The target is a carrier domain-containing protein from Actinomycetes.

Target sequence: MISVRDVVGMLRDCGVLTEDSADDEEFVLDSMTLVWLVHLLQEEHGITIRPDEEEELASCASAGELHRRLTRITSQEVVHDA

Starting binder sequence: SPRWVKDAEEAERVLREYLPLLRMSDIERILAMLVFEKRGHDYIIIAVLMKNGFVNFVVFRDGELVRLKRIKRRLSEEEVAEEIERLAEEV

Co-folded model of the target and the binder:
């Protein structure tokens, strides 16, 4: 299970957030930031993000939104996109 | 032995293969690429200037991303090469 603190920490590592940023601070994720986030999720949390899930993460504009999406992904039943 | 690759097309092919999430349209310019072998592993280090002004160094080992370093300013060619060499020594 990934926490909001984990998400904020990853976003700080990328320079998207600063140490004073709130969870509701809005941002835009570029694709290199997504590359880094997907890498950290795999390496630090053992979470594999599927390509369609990667694009959904790209639309997130806050740490809270990103955390909610990641929580859904990690707790999701096996659901196949056709 | 180490091989410096300046061909942007070769670097783009590597990035597309190993980092399919990375959009080429976010890239301003590929700055350098070093290919080398160390301790039985094949390494590739690519320095990429993003349109947002940041320089990213991506390190692959046997096709797998193992390190990413981000520098939040433009770098000279010499600074890029020095950083790539430092990363290559650290792996």
């Amino acid at each position: 299970m990934i926490s909001v603190r984990d998400v904020v920490g990853m976003l700080r590592d990328c320079g998207v957030l600063t140490e004073d940023s709130a969870d509701d601070e809005e941002f835009v994720l570029d694709s290199m930031t997504l590359v880094w986030l997907v890498h950290l999720l795999q390496e630090e949390h053992g979470i594999t993000i599927r390509p369609d899930e990667e694009e959904e993460l790209a639309s997130c504009a806050s740490a809270g939104e990103l955390h909610r999406r990641l929580t859904r992904i990690t707790s999701q039943e096996v659901v196949h996109d056709a | 032995s180490p091989r410096w690759v300046k061909d942007a097309e070769e670097a783009e092919r590597v990035l597309r293969e190993y980092l399919p999430l990375l959009r080429m349209s976010d890239i301003e310019r590929i700055l350098a690429m070093l290919v080398f072998e160390k301790r039985g592993h094949d390494y590739i280090i690519i320095a990429v200037l993003m349109k947002n002004g940041f320089v990213n160094f991506v390190v692959f080992r046997d096709g797998e991303l193992v390190r990413l370093k981000r520098i939040k300013r433009r770098l000279s060619e010499e600074e890029v090469a020095e950083e790539i060499e430092r990363l290559a020594e650290e792996v």

All structures and binding outcomes here are computer predictions, not measurements.

Binder L68, on strand 4, touches target M32 and W36, while I46 has no steady target contact. Following I46V and L68A, how does predicted binding compare with the starting design's?

Prediction: It binds worse, so the starting design remains the working design. A68 keeps W36 but loses M32, and V46 stays out of contact. The shorter alanine may cover too little hydrophobic surface, though either edit could contribute.

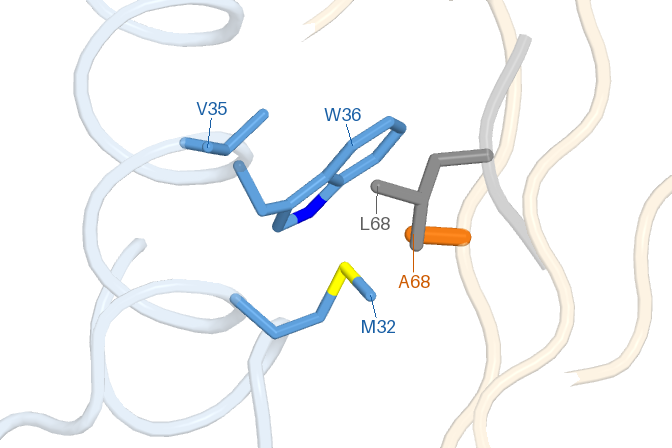
L68A near target M32, V35 and W36, with the old side chain gray, the new one orange and target residues blue. Here and below, any dashes link polar atoms that lie close in one sampled model; the text goes by what most predictions agree on, which may be fewer bonds.

Binder V58, on strand 3, rests against target M32, and V66, on strand 4, has no lasting contact. Characterise the predicted binding outcome of V58A with V66M.

Prediction: Binding is impaired, and both edits are dropped. The variant cannot be placed reliably on the target, so contacts cannot explain the result.

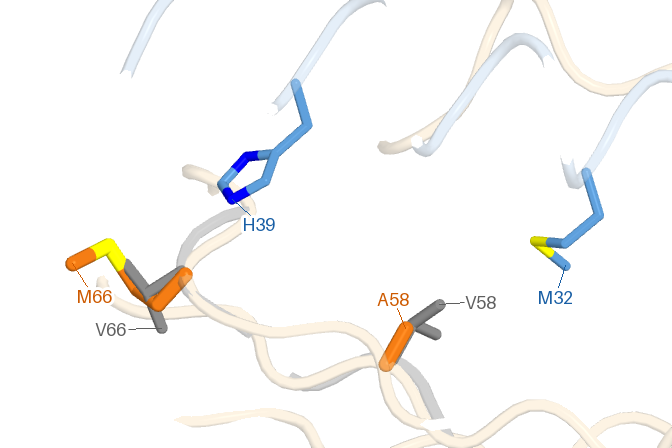
V58A and V66M near target M32 and H39, with the variant laid onto the earlier pose.

Binder R70, on strand 4, hydrogen-bonds to target T33 and the backbone of C14. What happens to predicted binding in the R70I variant?

Prediction: It likely goes up, and R70I enters the working design. I70 lies against target C14 and G15 and forms a backbone-to-backbone hydrogen bond with C14. Binder L68 gains target C14 and binder K72 gains target V16, while contacts with target L34 and H39 lapse. A compact hydrophobic side chain seems to suit this patch better than a long, charged one.

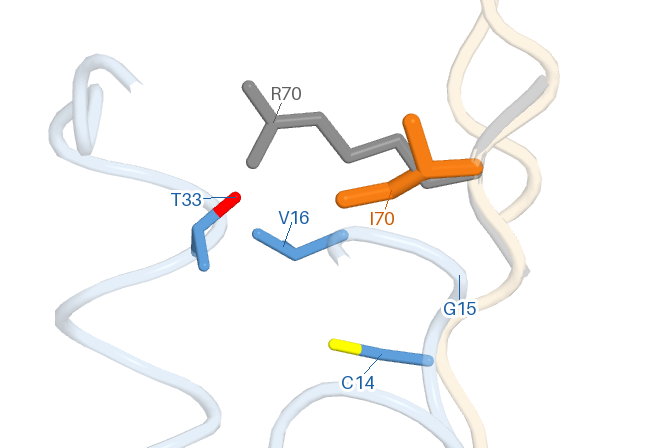
R70I near target C14, G15, V16 and T33, with the old binder laid onto the new pose.

Binder M50, on strand 2, touches target M32, and L68 now meets target C14 and W36. Does the M50G and L68F variant retain less predicted affinity than the working design?

Prediction: No, it holds more, and both edits are kept. The pose shifts, with G50 out of contact and F68 spanning target M32, V35 and W36. Binder L21 gains target L34 and V35, while I70 loses its backbone bond. The broad ring plausibly suits this hydrophobic helix face, and glycine may make room, but their effects are not separated.

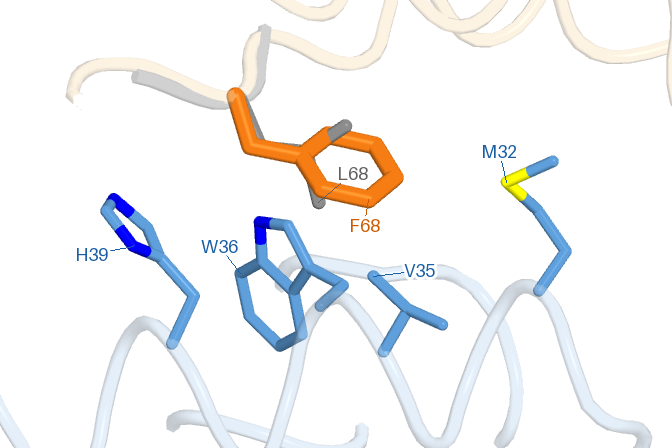
L68F near target M32, V35, W36 and H39, with the old binder laid onto the new pose.

Binder L19 sits in a loop against target V35. Following L19I, how does predicted binding compare with the working design's?

Prediction: It binds comparably, and L19 stays. Isoleucine also touches V35, suggesting that either hydrophobic shape serves here.

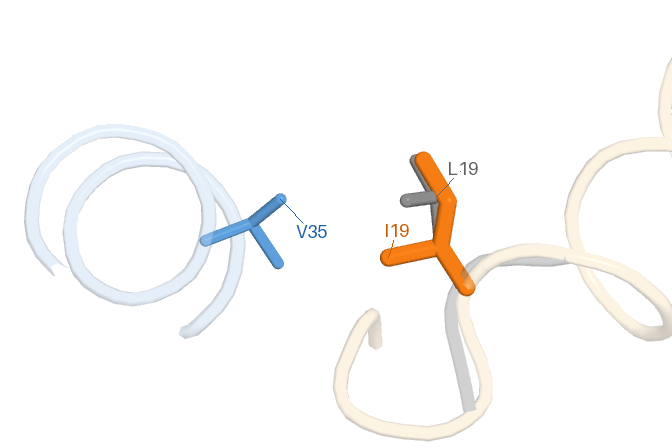
L19I beside target V35.

Binder loop residue L21 contacts target L34, V35 and E54, and I70 contacts target C14 and W36. Characterise the predicted binding outcome of L21Y with I70R.

Prediction: Binding is severely impaired, and neither edit is kept. Y21 holds V35 and E54 but loses L34, while R70 resumes its hydrogen bonds to C14 and T33. Binder L65 and K72 also lose contacts. Reversing the earlier gain at 70 probably costs something, and tyrosine may fit poorly too.

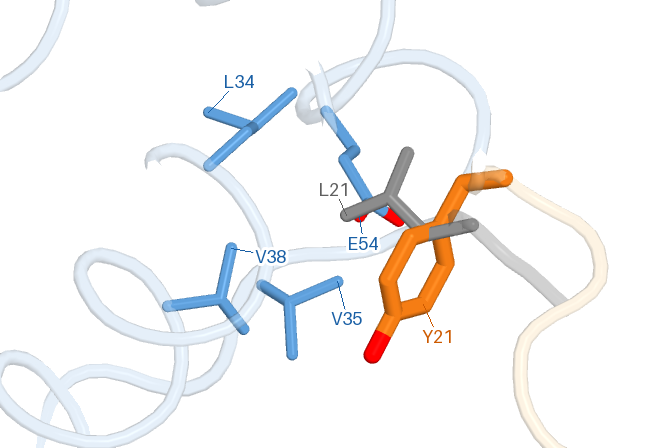
L21Y near target L34, V35, V38 and E54.

Binder L21 meets target L34, V35 and E54, while loop residue K72 touches target D13 and hydrogen-bonds to the R12 and D13 backbones. What happens to predicted binding in the L21A and K72L variant?

Prediction: It likely goes down, so the working design stands. A21 only grazes target S31, V35 and E54, and L72 just brushes target G15. Binder V48 and F68 lose target M32, although L19 and N56 gain target W36. Alanine may be too small to seat the loop.

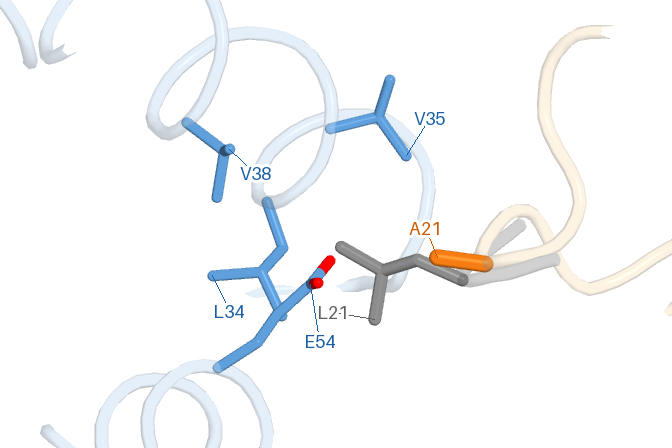
L21A near target L34, V35, V38 and E54.

Binder L21 lies against target L34, V35 and E54, and L65, on strand 4, against target H39. Does the L21M and L65E variant retain less predicted affinity than the working design?

Prediction: Yes, it retains far less, and is discarded. No dependable pose emerges, so the cause is unclear. Replacing a hydrophobic contact with a charge is one possibility.

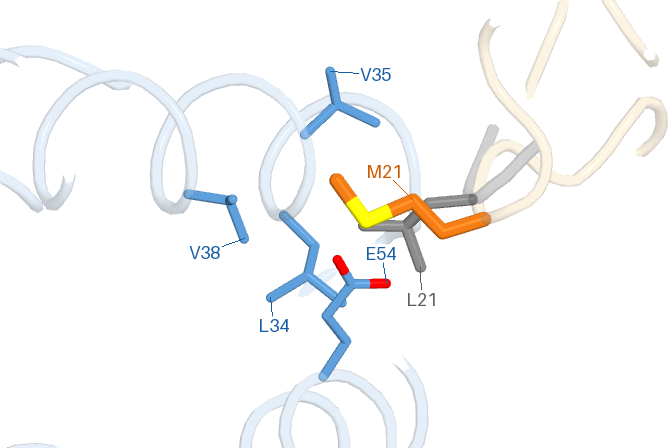
L21M near target L34, V35, V38 and E54.

Binder V48, on strand 2, touches target M32, and K72 hydrogen-bonds to the backbones of target R12 and D13. Following V48L and K72R, how does predicted binding compare with the working design's?

Prediction: It binds comparably, and the edits are not adopted. L48 still meets M32, though binder F68 no longer does. R72 keeps the R12 bond and touches D13. Both edits preserve the side chain's character, which may explain the similar result.

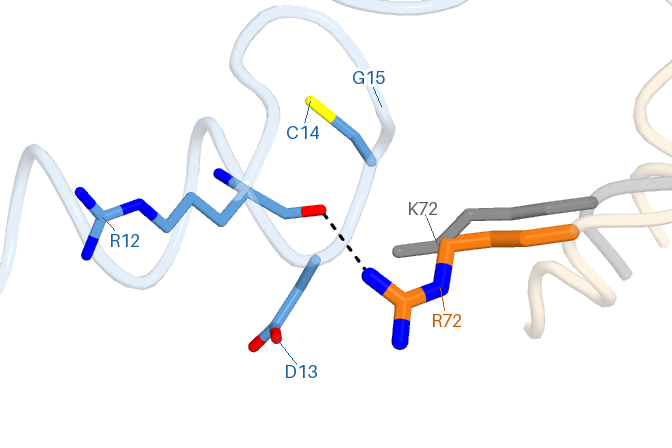
K72R near target R12, D13, C14 and G15.

Binder K72 bonds to the target backbone at R12 and D13, while I84, in helix 2, has no steady contact. Characterise the predicted binding outcome of K72L with I84V.

Prediction: Binding is improved, and both edits join the working design. L72 trades the hydrogen bonds for contact with target C14 and G15, and V84 remains out of contact. Leucine may extend the hydrophobic patch beside binder I70, but I84V could also matter. The earlier loss with K72L may therefore owe more to its partner, L21A.

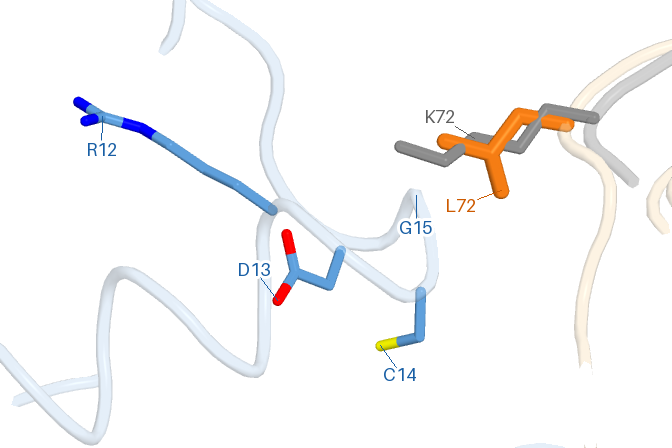
K72L near target R12, D13, C14 and G15.

Binder F68 now covers target M32, V35, W36 and H39, and L72 touches target C14 and G15. What happens to predicted binding in the F68L and L72Q variant?

Prediction: It likely falls sharply, so F68 and L72 stay. L68 loses M32, as do binder I27 and V48. Q72 hydrogen-bonds to the target's R12 and D13 backbones, which apparently cannot make up for the lost hydrophobic contact.

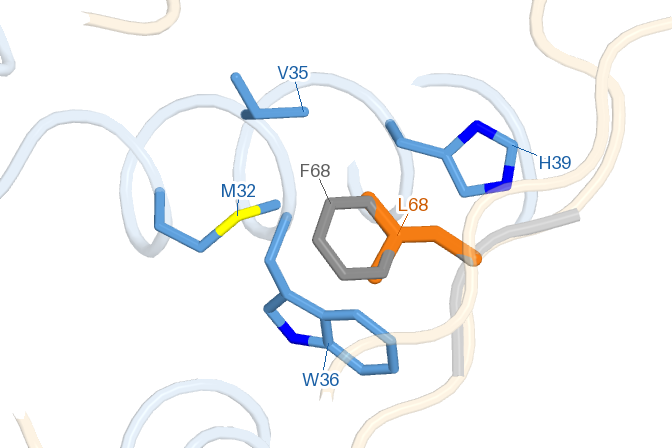
F68L near target M32, V35, W36 and H39.

Binder loop residue L22 nestles against target S31 and M32. Does the L22Y variant retain less predicted affinity than the working design?

Prediction: Yes, it retains far less, and L22 stays. Y22 touches M32 and V35 but leaves S31. Binder D26 gains target M32, while I27 and V48 lose it. The bulky ring probably disturbs the fit around this methionine.

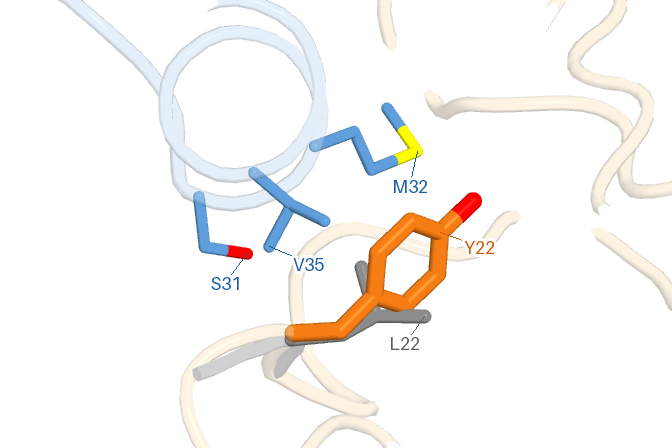
L22Y near target S31, M32 and V35.

Binder loop residue R23 touches target S31 and forms a backbone hydrogen bond with it, while F68 spans target M32, V35, W36 and H39. Following R23A and F68M, how does predicted binding compare with the working design's?

Prediction: It binds much worse, and both edits are dropped. A23 keeps only the hydrogen bond, and M68 reaches only M32 and W36. Both positions cover less of the target, so either could account for the loss.

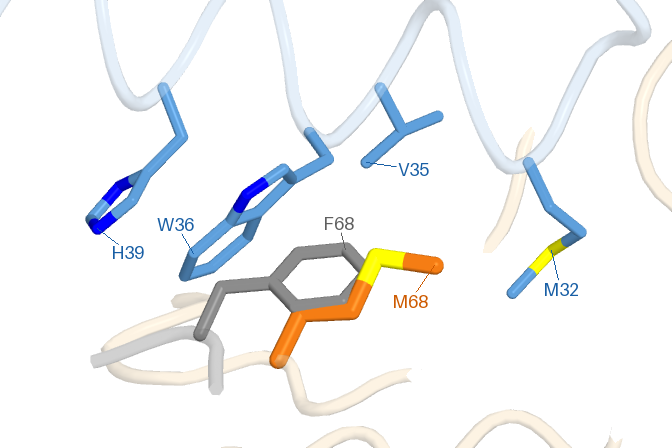
F68M near target M32, V35, W36 and H39.

Binder R23 both touches and hydrogen-bonds to target S31, and L65 rests against target H39. Characterise the predicted binding outcome of R23S with L65A.

Prediction: Binding is strongly impaired, leaving the working design unchanged. S23 retains just the backbone bond, A65 scarcely reaches H39, and binder F68 loses target M32. Side-chain length seems to matter at one or both positions.

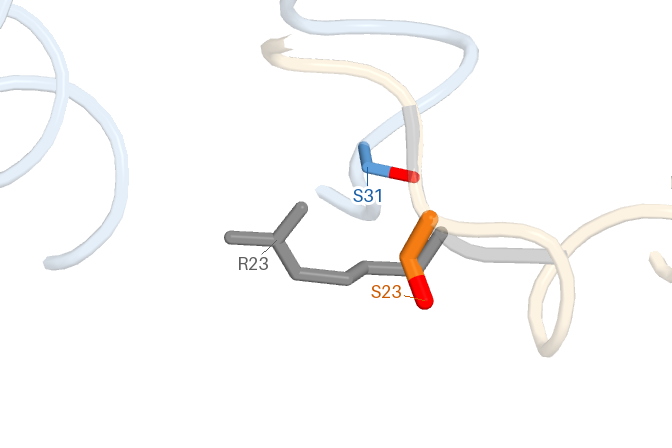
R23S beside target S31.

Binder L22 contacts target S31 and M32. What happens to predicted binding in the L22F variant?

Prediction: It likely drops steeply, and the edit is not kept. Like tyrosine, F22 meets M32 and V35 but loses S31, and binder I27, V48 and N56 all lose M32. Since phenylalanine has no hydroxyl, ring bulk is the likelier problem in both variants.

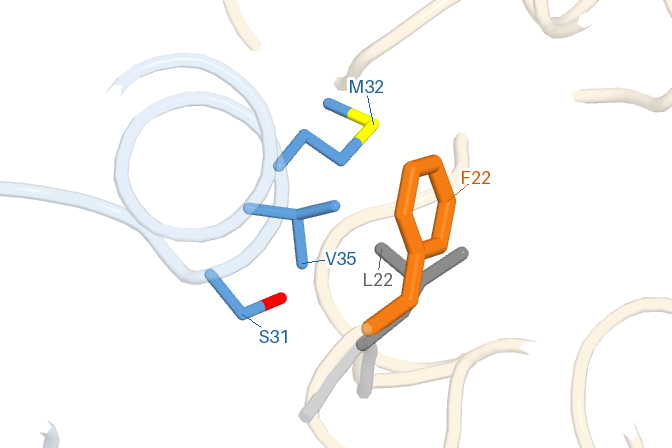
L22F near target S31, M32 and V35.

Binder L22 touches target S31 and M32. In the same loop, D26 hydrogen-bonds to target S31 and its backbone, and sits against the similarly charged target D30. Does the L22A and D26Q variant retain less predicted affinity than the working design?

Prediction: Yes, it retains far less, and is set aside. Its pose is too uncertain to read contacts from. Any relief of charge repulsion may be outweighed by shrinking the leucine or disturbing the S31 bonds.

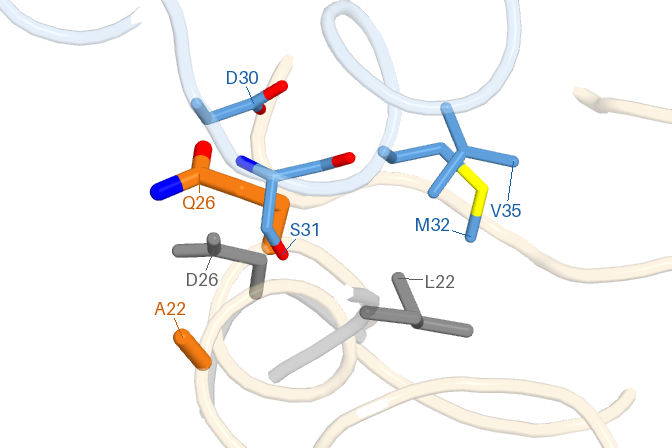
D26Q and L22A near target D30, S31, M32 and V35, with the variant laid onto the earlier pose.

The best design carries M50G, L68F, R70I, K72L and I84V. It is predicted to bind far better than the start, with a confidently modelled interface.

Final binder sequence: SPRWVKDAEEAERVLREYLPLLRMSDIERILAMLVFEKRGHDYIIIAVLGKNGFVNFVVFRDGELVRFKIILRRLSEEEVAEEVERLAEEV

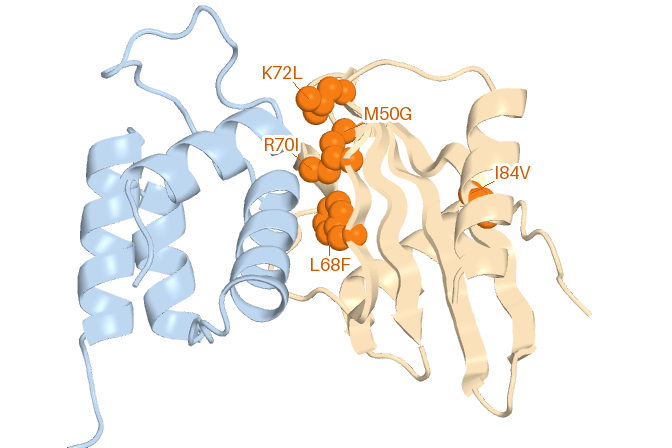
The final complex, with the target pale blue, the binder pale orange and side chains that differ from the start as orange spheres.

The predictions favor close hydrophobic coverage of the target helix bearing M32, V35 and W36. On the binder, they favor phenylalanine at 68 and leucine at 22, with I27, V48 and N56 also surrounding target M32. Leucine at 21 and 65 covers the flanks, and either leucine or isoleucine serves at 19. Beside target C14 and G15, they favor isoleucine over arginine at 70 and, less certainly, leucine at 72. Binder R23 and D26 supply hydrogen bonds to target S31.

The clearest thing to avoid is an aromatic ring at binder position 22. The predictions also lean against smaller side chains at 23, 65 and 68 and against replacing L21, although those changes appear only in paired edits.